A minibinder against ribosomal protein uL5

The target was uL5, a protein of the large ribosomal subunit, from Prosthecochloris aestuarii. Its site was a sheet of strands flanked by loops, where hydrophobic side chains lay among polar and charged ones.

Target sequence: MTKKDEKGSNLDIPVSRLAESYKEKVVPALMERFQYKNIMMVPKLTKISINIGVGEAASEPKLLETAMQELAQITGQKPQIRKARKAISNFKLREGQPIGCRVTLRKKYMYEFLDRFVTLAVPRIRDFRGLSNTSFDGRGNYTLGIREQIIFPEIDIDKVPRIQGMDISFVTTARTDEEAFALLSELGMPFKKKNN

The binder had 94 residues and met this surface mainly through its first two helices.

Starting sequence: MEEELKKIIQLVFYYIYSAAYGGLEDDPDYRKILAPLLMAYVEELKEMKSEKAKKLAEILEEFVERLRKIDDDDLKEIKKLYDEYLKKIAELAQ

The predicted pose of the binder on its target:
């Protein structure tokens, strides 16, 4: 048995520095700030959902194929194609046509994406002045629009046929937007400062 | 500003349509995040200083408020609400 085989058996153990940071740093910080009675009351990030809409897919199918490839590169997962189920003529929608794609990230993949997003992608946003601190839904969920996929280092800018945006949503177990803001801030999300 | 508003109208229509008919109708997690998707655009719309943008912001705020009042398991009422607001947004877009 080689040493490589022994290490290979341990390669499936998930290792994410943000997952460790959540347990070791974020949970204690939230416990202190909100004075939770029980560690199970501490909010956590449940999933990250990434959606790309391609309204032109019926007339230009290559645009959806490209969006699928780019999202797979960014997330390391094969996106799910979304299809229209009802025709609406003034929006040029037909039953059965592909209209977009999505990926849902959970557990280690969620934390690994968040880490790369905050560390590598967000600093590349043009004219970045902080993430909106008011785009919460009132129930502790947050959403963010990305205008240009080229902020992600996984994307080869020389092969990009057009600039493509996406919406990234953060689903949490927080019960209030204040709790969700604190959770995401402790995880590294660079929100705008509040002036008070 | 006219072009930005047109894009926003198309995008918010697309989000609600995706929940109703666009491949996400069976994803309960998508229904949870639909509200923040729409509310992000409400903030942008309020800054645009356009009567059409203000009207859209009101429509979206009303939609989100009513959606929160419907039991998450009441899929028929949720779909009726989606259909109502898809119509309202389509009329605004003309």
């Amino acid at each position: 048995m080689t040493k490589k085989d022994e290490k290979g058996s341990n390669l499936d153990i998930p290792v994410s520095r943000l997952a460790e940071s959540y347990k070791e740093k974020v949970v204690p910080a939230l416990m202190e700030r909100f004075q939770y009675k029980n560690i199970m009351m501490v909010p956590k990030l449940t999933k990250i959902s990434i959606n790309i809409g391609v309204g032109e897919a019926a007339s230009e199918p290559k645009l959806l194929e490209t969006a699928m490839q780019e999202l797979a590169q960014i997330t390391g997962q094969k996106p799910q194609i979304r299809k229209a189920r009802k025709a609406i003529s003034n929006f040029k929608l037909r039953e059965g046509q592909p209209i977009g794609c999505r990926v849902t990230l959970r557990k280690k993949y969620m934390y690994e994406f968040l880490d790369r997003f905050v560390t590598l992608a967000v600093p590349r946003i043009r004219d970045f002045r902080g993430l909106s601190n008011t785009s919460f839904d009132g129930r502790g969920n947050y959403t963010l629009g990305i205008r240009e996929q080229i902020i992600f280092p996984e994307i080869d800018i020389d092969k990009v046929p057009r600039i493509q945006g996406m919406d990234i949503s953060f689903v949490t177990t927080a019960r209030t937007d204040e709790e969700a803001f604190a959770l995401l801030s402790e995880l590294g999300m660079p929100f705008k400062k509040k002036n008070n | 500003m006219e072009e930005e508003l047109k894009k926003i109208i198309q995008l918010v229509f697309y989000y609600i349509y995706s929940a109703a008919y666009g491949g996400l109708e069976d994803d309960p997690d998508y229904r949870k995040i639909l509200a923040p998707l729409l509310m992000a655009y409400v903030e942008e719309l309020k800054e645009m200083k356009s009567e059409k943008a203000k009207k859209l912001a009101e429509i979206l705020e009303e939609f989100v408020e009513r959606l929160r009042k419907i039991d998450d398991d009441d899929l028929k009422e949720i779909k009726k609400l989606y259909d109502e607001y898809l119509k309202k947004i389509a009329e605004l877009a003309q």

All structures and binding effects described here, however reasonable they appear, were computed and not measured. Each mutant was made from, and compared with, the best design up to that point, called the template.

The swap R68K, in helix 3, left predicted affinity about the same. Arginine had hydrogen-bonded to the backbone of target Asp137 and rested against target Arg139, whereas lysine made a backbone hydrogen bond with Arg139. Either basic residue seemed acceptable beside this loop, and the template kept arginine.

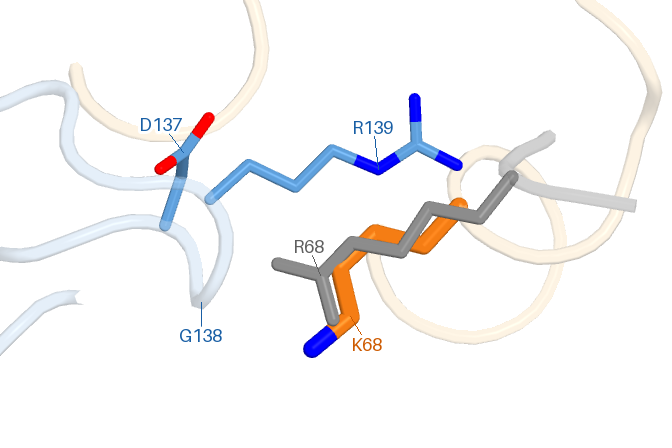
R68K beside target Asp137, Gly138 and Arg139, with the old side chain in gray, the new one in orange and the target residues in blue. Here and below, any dashes link polar atoms that lie close in one sampled model; the description keeps to bonds found in a majority of the models.

The helix 2 mutant P36V/L37Y/A40Y was a poorer predicted binder. Binder Pro36 had lain against target Asp137, Asn141 and Tyr142, and binder Leu37 against target Thr143 and Asp167, while the alanine only grazed the surface. The mutant could not be placed reliably. Two new tyrosines may have crowded this face of the helix, but no single swap could be blamed.

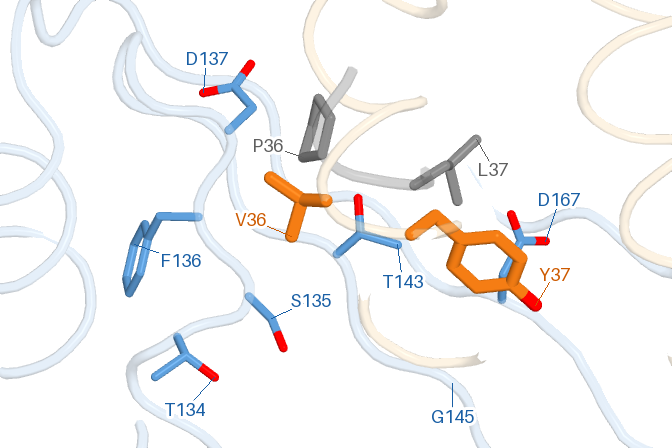
P36V and L37Y near target Ser135, Asp137, Thr143 and Asp167.

At the end of helix 1, Y21W was predicted to weaken binding. The tyrosine had shared a backbone-to-backbone hydrogen bond with target Arg85 and leaned on target Lys86. No dependable arrangement emerged with tryptophan, so a poor fit of its larger ring against this loop remained a conjecture.

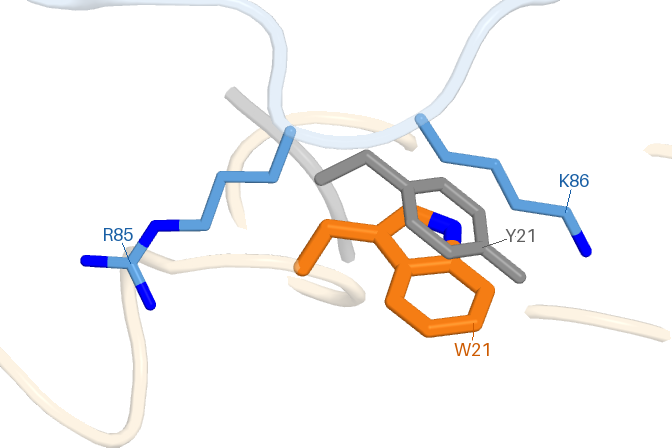
Y21W with target Arg85 and Lys86.

Predicted affinity hardly moved with Y14M, in helix 1. The tyrosine had touched target Gly53, Arg82 and Ile99, hydrogen-bonding to Arg82 and to the backbone of Ile99. The outcome suggested that its ring and hydroxyl were dispensable, although the modelled complex was too uncertain to show what methionine did instead.

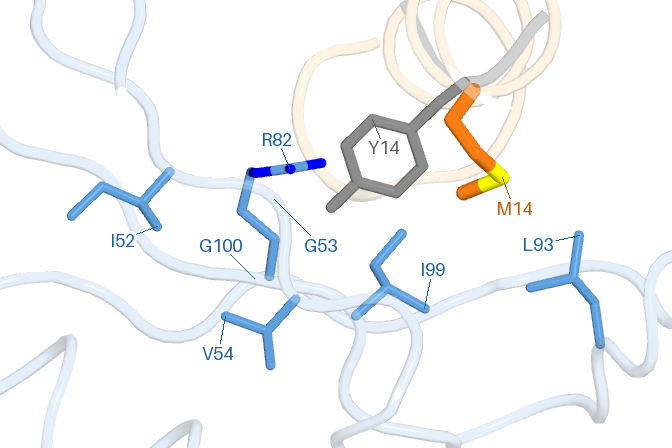
Y14M among target Gly53, Arg82, Leu93 and Ile99.

P36S, in helix 2, was predicted neither to stabilize nor to destabilize the complex. Serine kept proline's contact with target Asp137, exchanged target Asn141 and Tyr142 for Phe136, and hydrogen-bonded to target Thr143 and the Ser135 backbone. Such bonds replace bonds to water, which may be why they brought no net benefit.

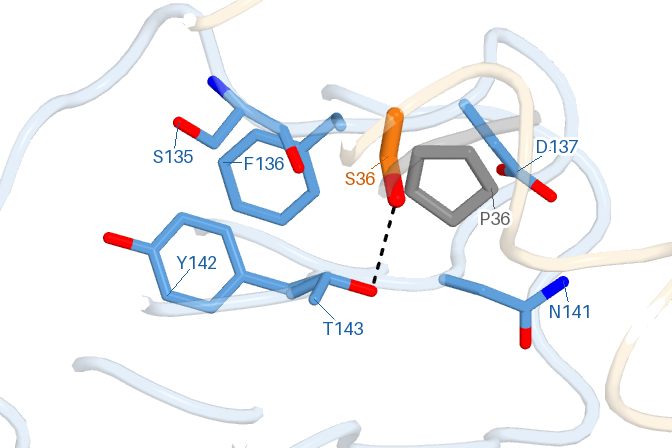
P36S with target Ser135, Phe136, Asp137 and Thr143.

Lengthening an acidic side chain early in helix 2, D29E, gave a comparable predicted binder. Both aspartate and glutamate formed salt bridges with target Lys47 and Arg106, and glutamate added a backbone hydrogen bond with Lys47. With the charge pairing preserved, the extra methylene apparently mattered little.

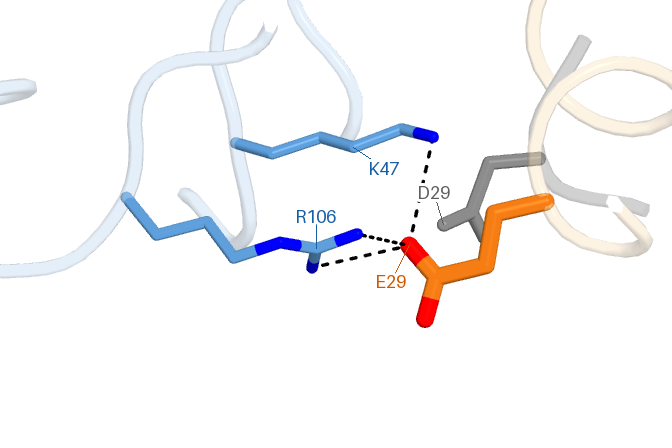
D29E with target Lys47 and Arg106.

Predicted affinity decreased with Y17L/L37Y/A90M, which altered helices 1, 2 and 4. Binder Tyr17 had nestled among target Ala84, Lys86, Ile88, Leu93 and Ile99 and bonded to the Lys86 backbone, which a leucine side chain cannot do. Binder Leu37 had rested on the sheet, and binder Ala90 had skimmed target Asn90 and Phe91. The mutant's placement was unresolved. Losing Tyr17 was one plausible cause, but L37Y had now appeared in two poorer predicted binders, and neither swap was tested alone.

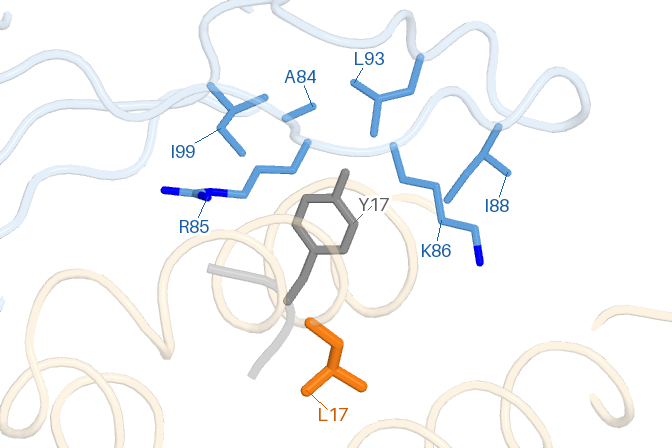
Y17L among target Ala84, Lys86, Ile88, Leu93 and Ile99.

F13Y, in helix 1, made no appreciable difference to predicted binding. Both rings lay against target Ile88 and Phe91. The added hydroxyl found no hydrogen-bond partner on the target, so the ring itself probably supplied what this hydrophobic patch needed.

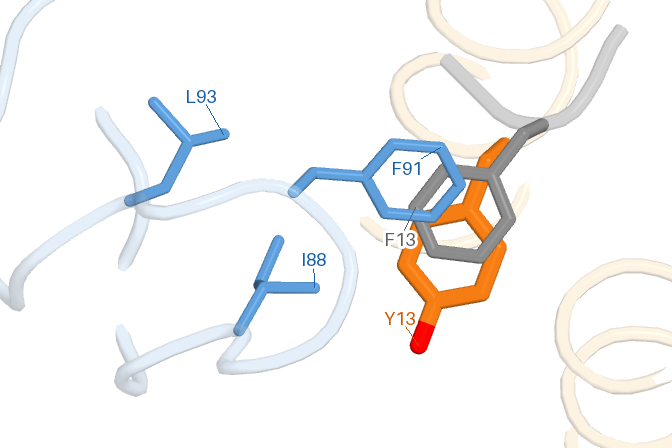
F13Y beside target Ile88, Phe91 and Leu93.

In the loop after helix 1, G22R was predicted to destabilize the complex. Glycine had made only glancing contact with target Arg82, Lys83 and Ile99, and the mutant had no well-defined binding position. A side chain may have lacked room or disturbed a turn suited to glycine, with positive charge perhaps a further burden among basic neighbours.

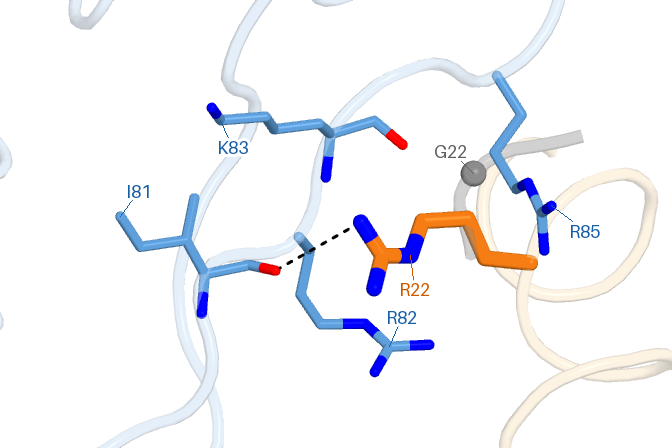
G22R near target Arg82, Lys83 and Arg85, with the old binder laid onto the new pose.

With Y15H, in helix 1, predicted affinity was slightly higher. Histidine retained the hydrogen bond to target Asp167 without packing against it as tyrosine had, and binder Tyr21 gained a hydrogen bond to target Lys86. These small differences did not clearly explain the gain. The mutant replaced the starting design as the template.

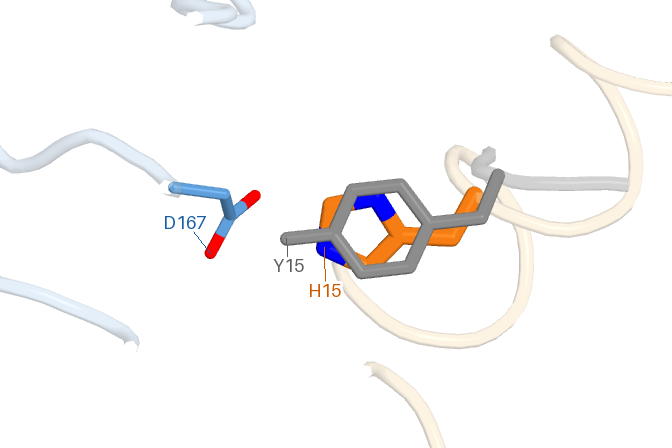
Y15H with target Asp167.

Y21I, on this template, gave a poorer predicted binder. Tyrosine had paired its backbone with target Arg85 and had both packed against and hydrogen-bonded to target Lys86. The mutant's contacts could not be assigned with confidence. Since tryptophan had also fared poorly, the position seemed to favor tyrosine's particular shape or hydroxyl over hydrophobic bulk alone.

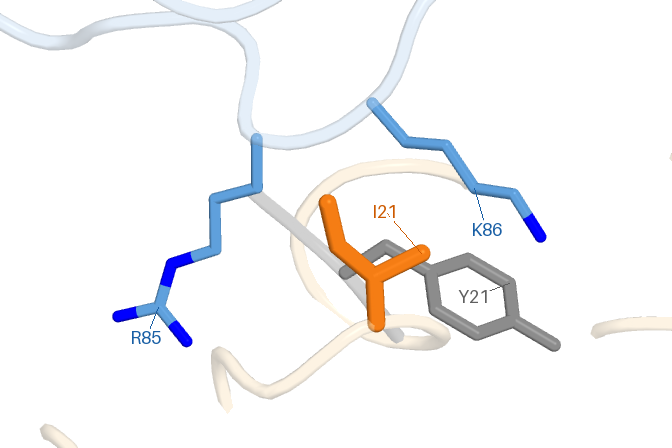
Y21I with target Arg85 and Lys86, the old binder superimposed on the new pose.

Y14I/H15Y/P36M, spanning helices 1 and 2, was predicted to strengthen binding greatly. The binder shifted on the target. Its Tyr14 had touched only target Leu93 in the template, whereas isoleucine also reached target Gly55 and Ile99. The restored binder Tyr15 kept the bond to target Asp167, added one to the backbone of target Asn51, and packed against both. Binder Pro36 had been resting on target Ser135 and Thr143, whereas methionine lay against target Asp137, Asn141, Ser169 and Val171.

A long, flexible, nonpolar side chain plausibly suited this stretch from loop to sheet, and removing proline may also have steadied helix 2. This mutant alone could not divide the credit among the swaps. All three were carried into the new template.

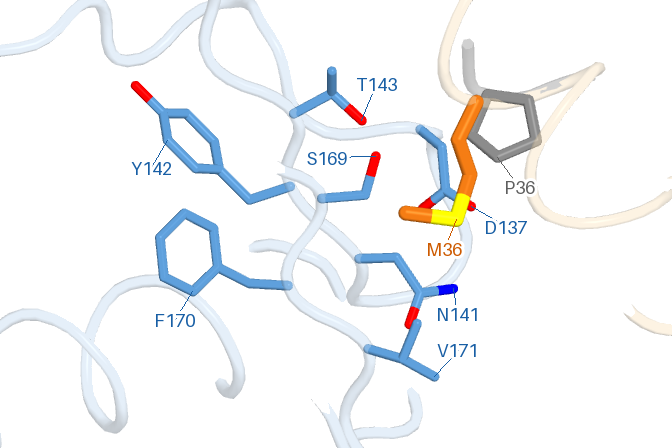
P36M among target Asp137, Asn141, Ser169 and Val171, with the old binder laid onto the new pose.

Predicted affinity increased slightly with E43N, farther along helix 2. Glutamate had scarcely reached target Thr134 in the template, but asparagine hydrogen-bonded to the backbone of target Thr134 and Phe136. An amide can both donate and accept hydrogen bonds, which probably suited the exposed main chain of this loop. This mutant became the template.

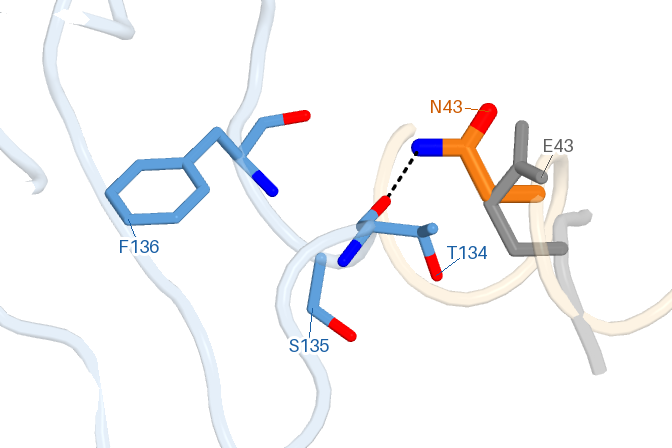
E43N beside target Thr134, Ser135 and Phe136.

Y21W, repeated in this setting, produced a far poorer predicted binder. Tyrosine had packed against target Lys86 and Ile88. Tryptophan kept a backbone hydrogen bond with target Arg85 and lay on Arg85 and Lys86, but left Ile88. Despite some new contacts elsewhere, binder Ile14 and Tyr17 both lost target Leu93, suggesting that the larger ring unsettled the hydrophobic seating of helix 1.

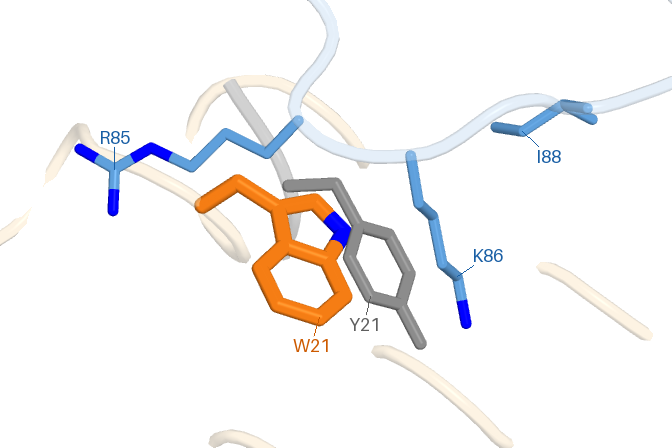
Y21W with target Arg85, Lys86 and Ile88.

The reversion M36P was predicted to destabilize the complex severely. Methionine had spanned target Asp137, Asn141, Ser169 and Val171, and with proline no trustworthy arrangement remained. This single swap showed that the template's predicted affinity depended heavily on binder Met36. Serine had earlier brought no gain, albeit in another background, so methionine's packing probably mattered beyond the mere absence of proline.

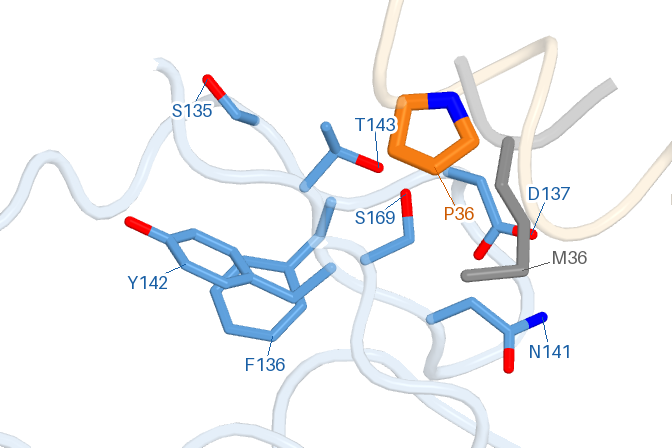
M36P near target Asp137, Asn141, Thr143 and Ser169.

After E47S, late in helix 2, predicted affinity was essentially unchanged. Glutamate had only brushed target Thr134, and serine made no lasting contact with the target. The position appeared to be peripheral, and the swap was not retained.

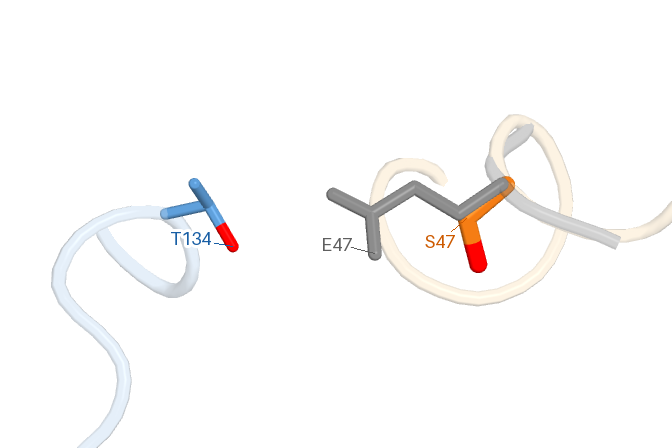
E47S with target Thr134.

For the loop swap G22Q, predicted affinity was much lower. Unlike glycine, glutamine packed against target Arg82 and hydrogen-bonded to the backbone of target Lys83. Among other rearrangements, however, binder Ile14 lost target Leu93, and binder Tyr15 lost its bond to target Asn51 and its packing on target Asp167. Because a neutral side chain was unfavorable here as well as a charged one, limited space or loop geometry was a likelier explanation than charge alone.

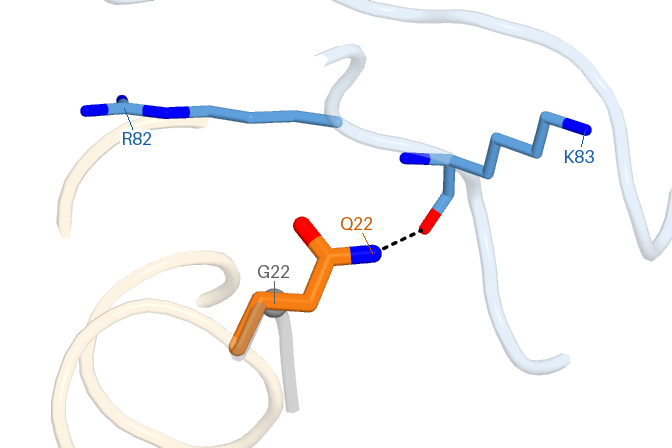
G22Q with target Arg82 and Lys83, the old binder superimposed on the new pose.

The best design overall differed from the start by Y14I/P36M/E43N, position 15 having returned to tyrosine. It was a far better predicted binder than the starting design, and its interface was modelled with confidence.

Final sequence: MEEELKKIIQLVFIYIYSAAYGGLEDDPDYRKILAMLLMAYVNELKEMKSEKAKKLAEILEEFVERLRKIDDDDLKEIKKLYDEYLKKIAELAQ

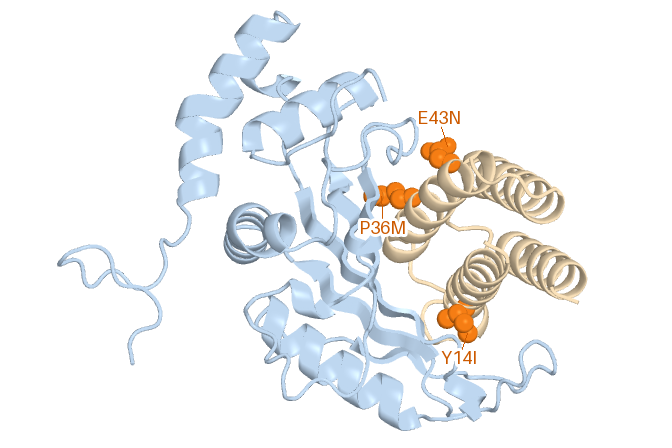
The whole final complex, with the target in pale blue, the binder in pale orange and the side chains that differ from the start as orange spheres.

Taken together, the predictions favored a binder whose helix 1 laid aromatic and aliphatic side chains, Phe13, Ile14 and Tyr17, over the patch formed by target Ile88, Phe91, Leu93 and Ile99, although the separate contributions of Ile14 and Tyr17 were not established. They favored a hydrogen-bonding ring at binder position 15, facing target Asp167, and tyrosine at position 21, against the target's Arg85 and Lys86. On helix 2, the clearest preference was for methionine at position 36, reaching target Ser169 and Val171, with a smaller one for asparagine at 43, bonding to the target's loop backbone.

Conservative swaps at binder positions 13, 29 and 68 were tolerated, as was serine at 47. The predictions disfavored tryptophan or isoleucine at 21, a long side chain in place of Gly22, a return to proline at 36, and both combinations containing tyrosine at 37. New local contacts brought no predicted benefit when they came with a loss of the packing that seated helix 1.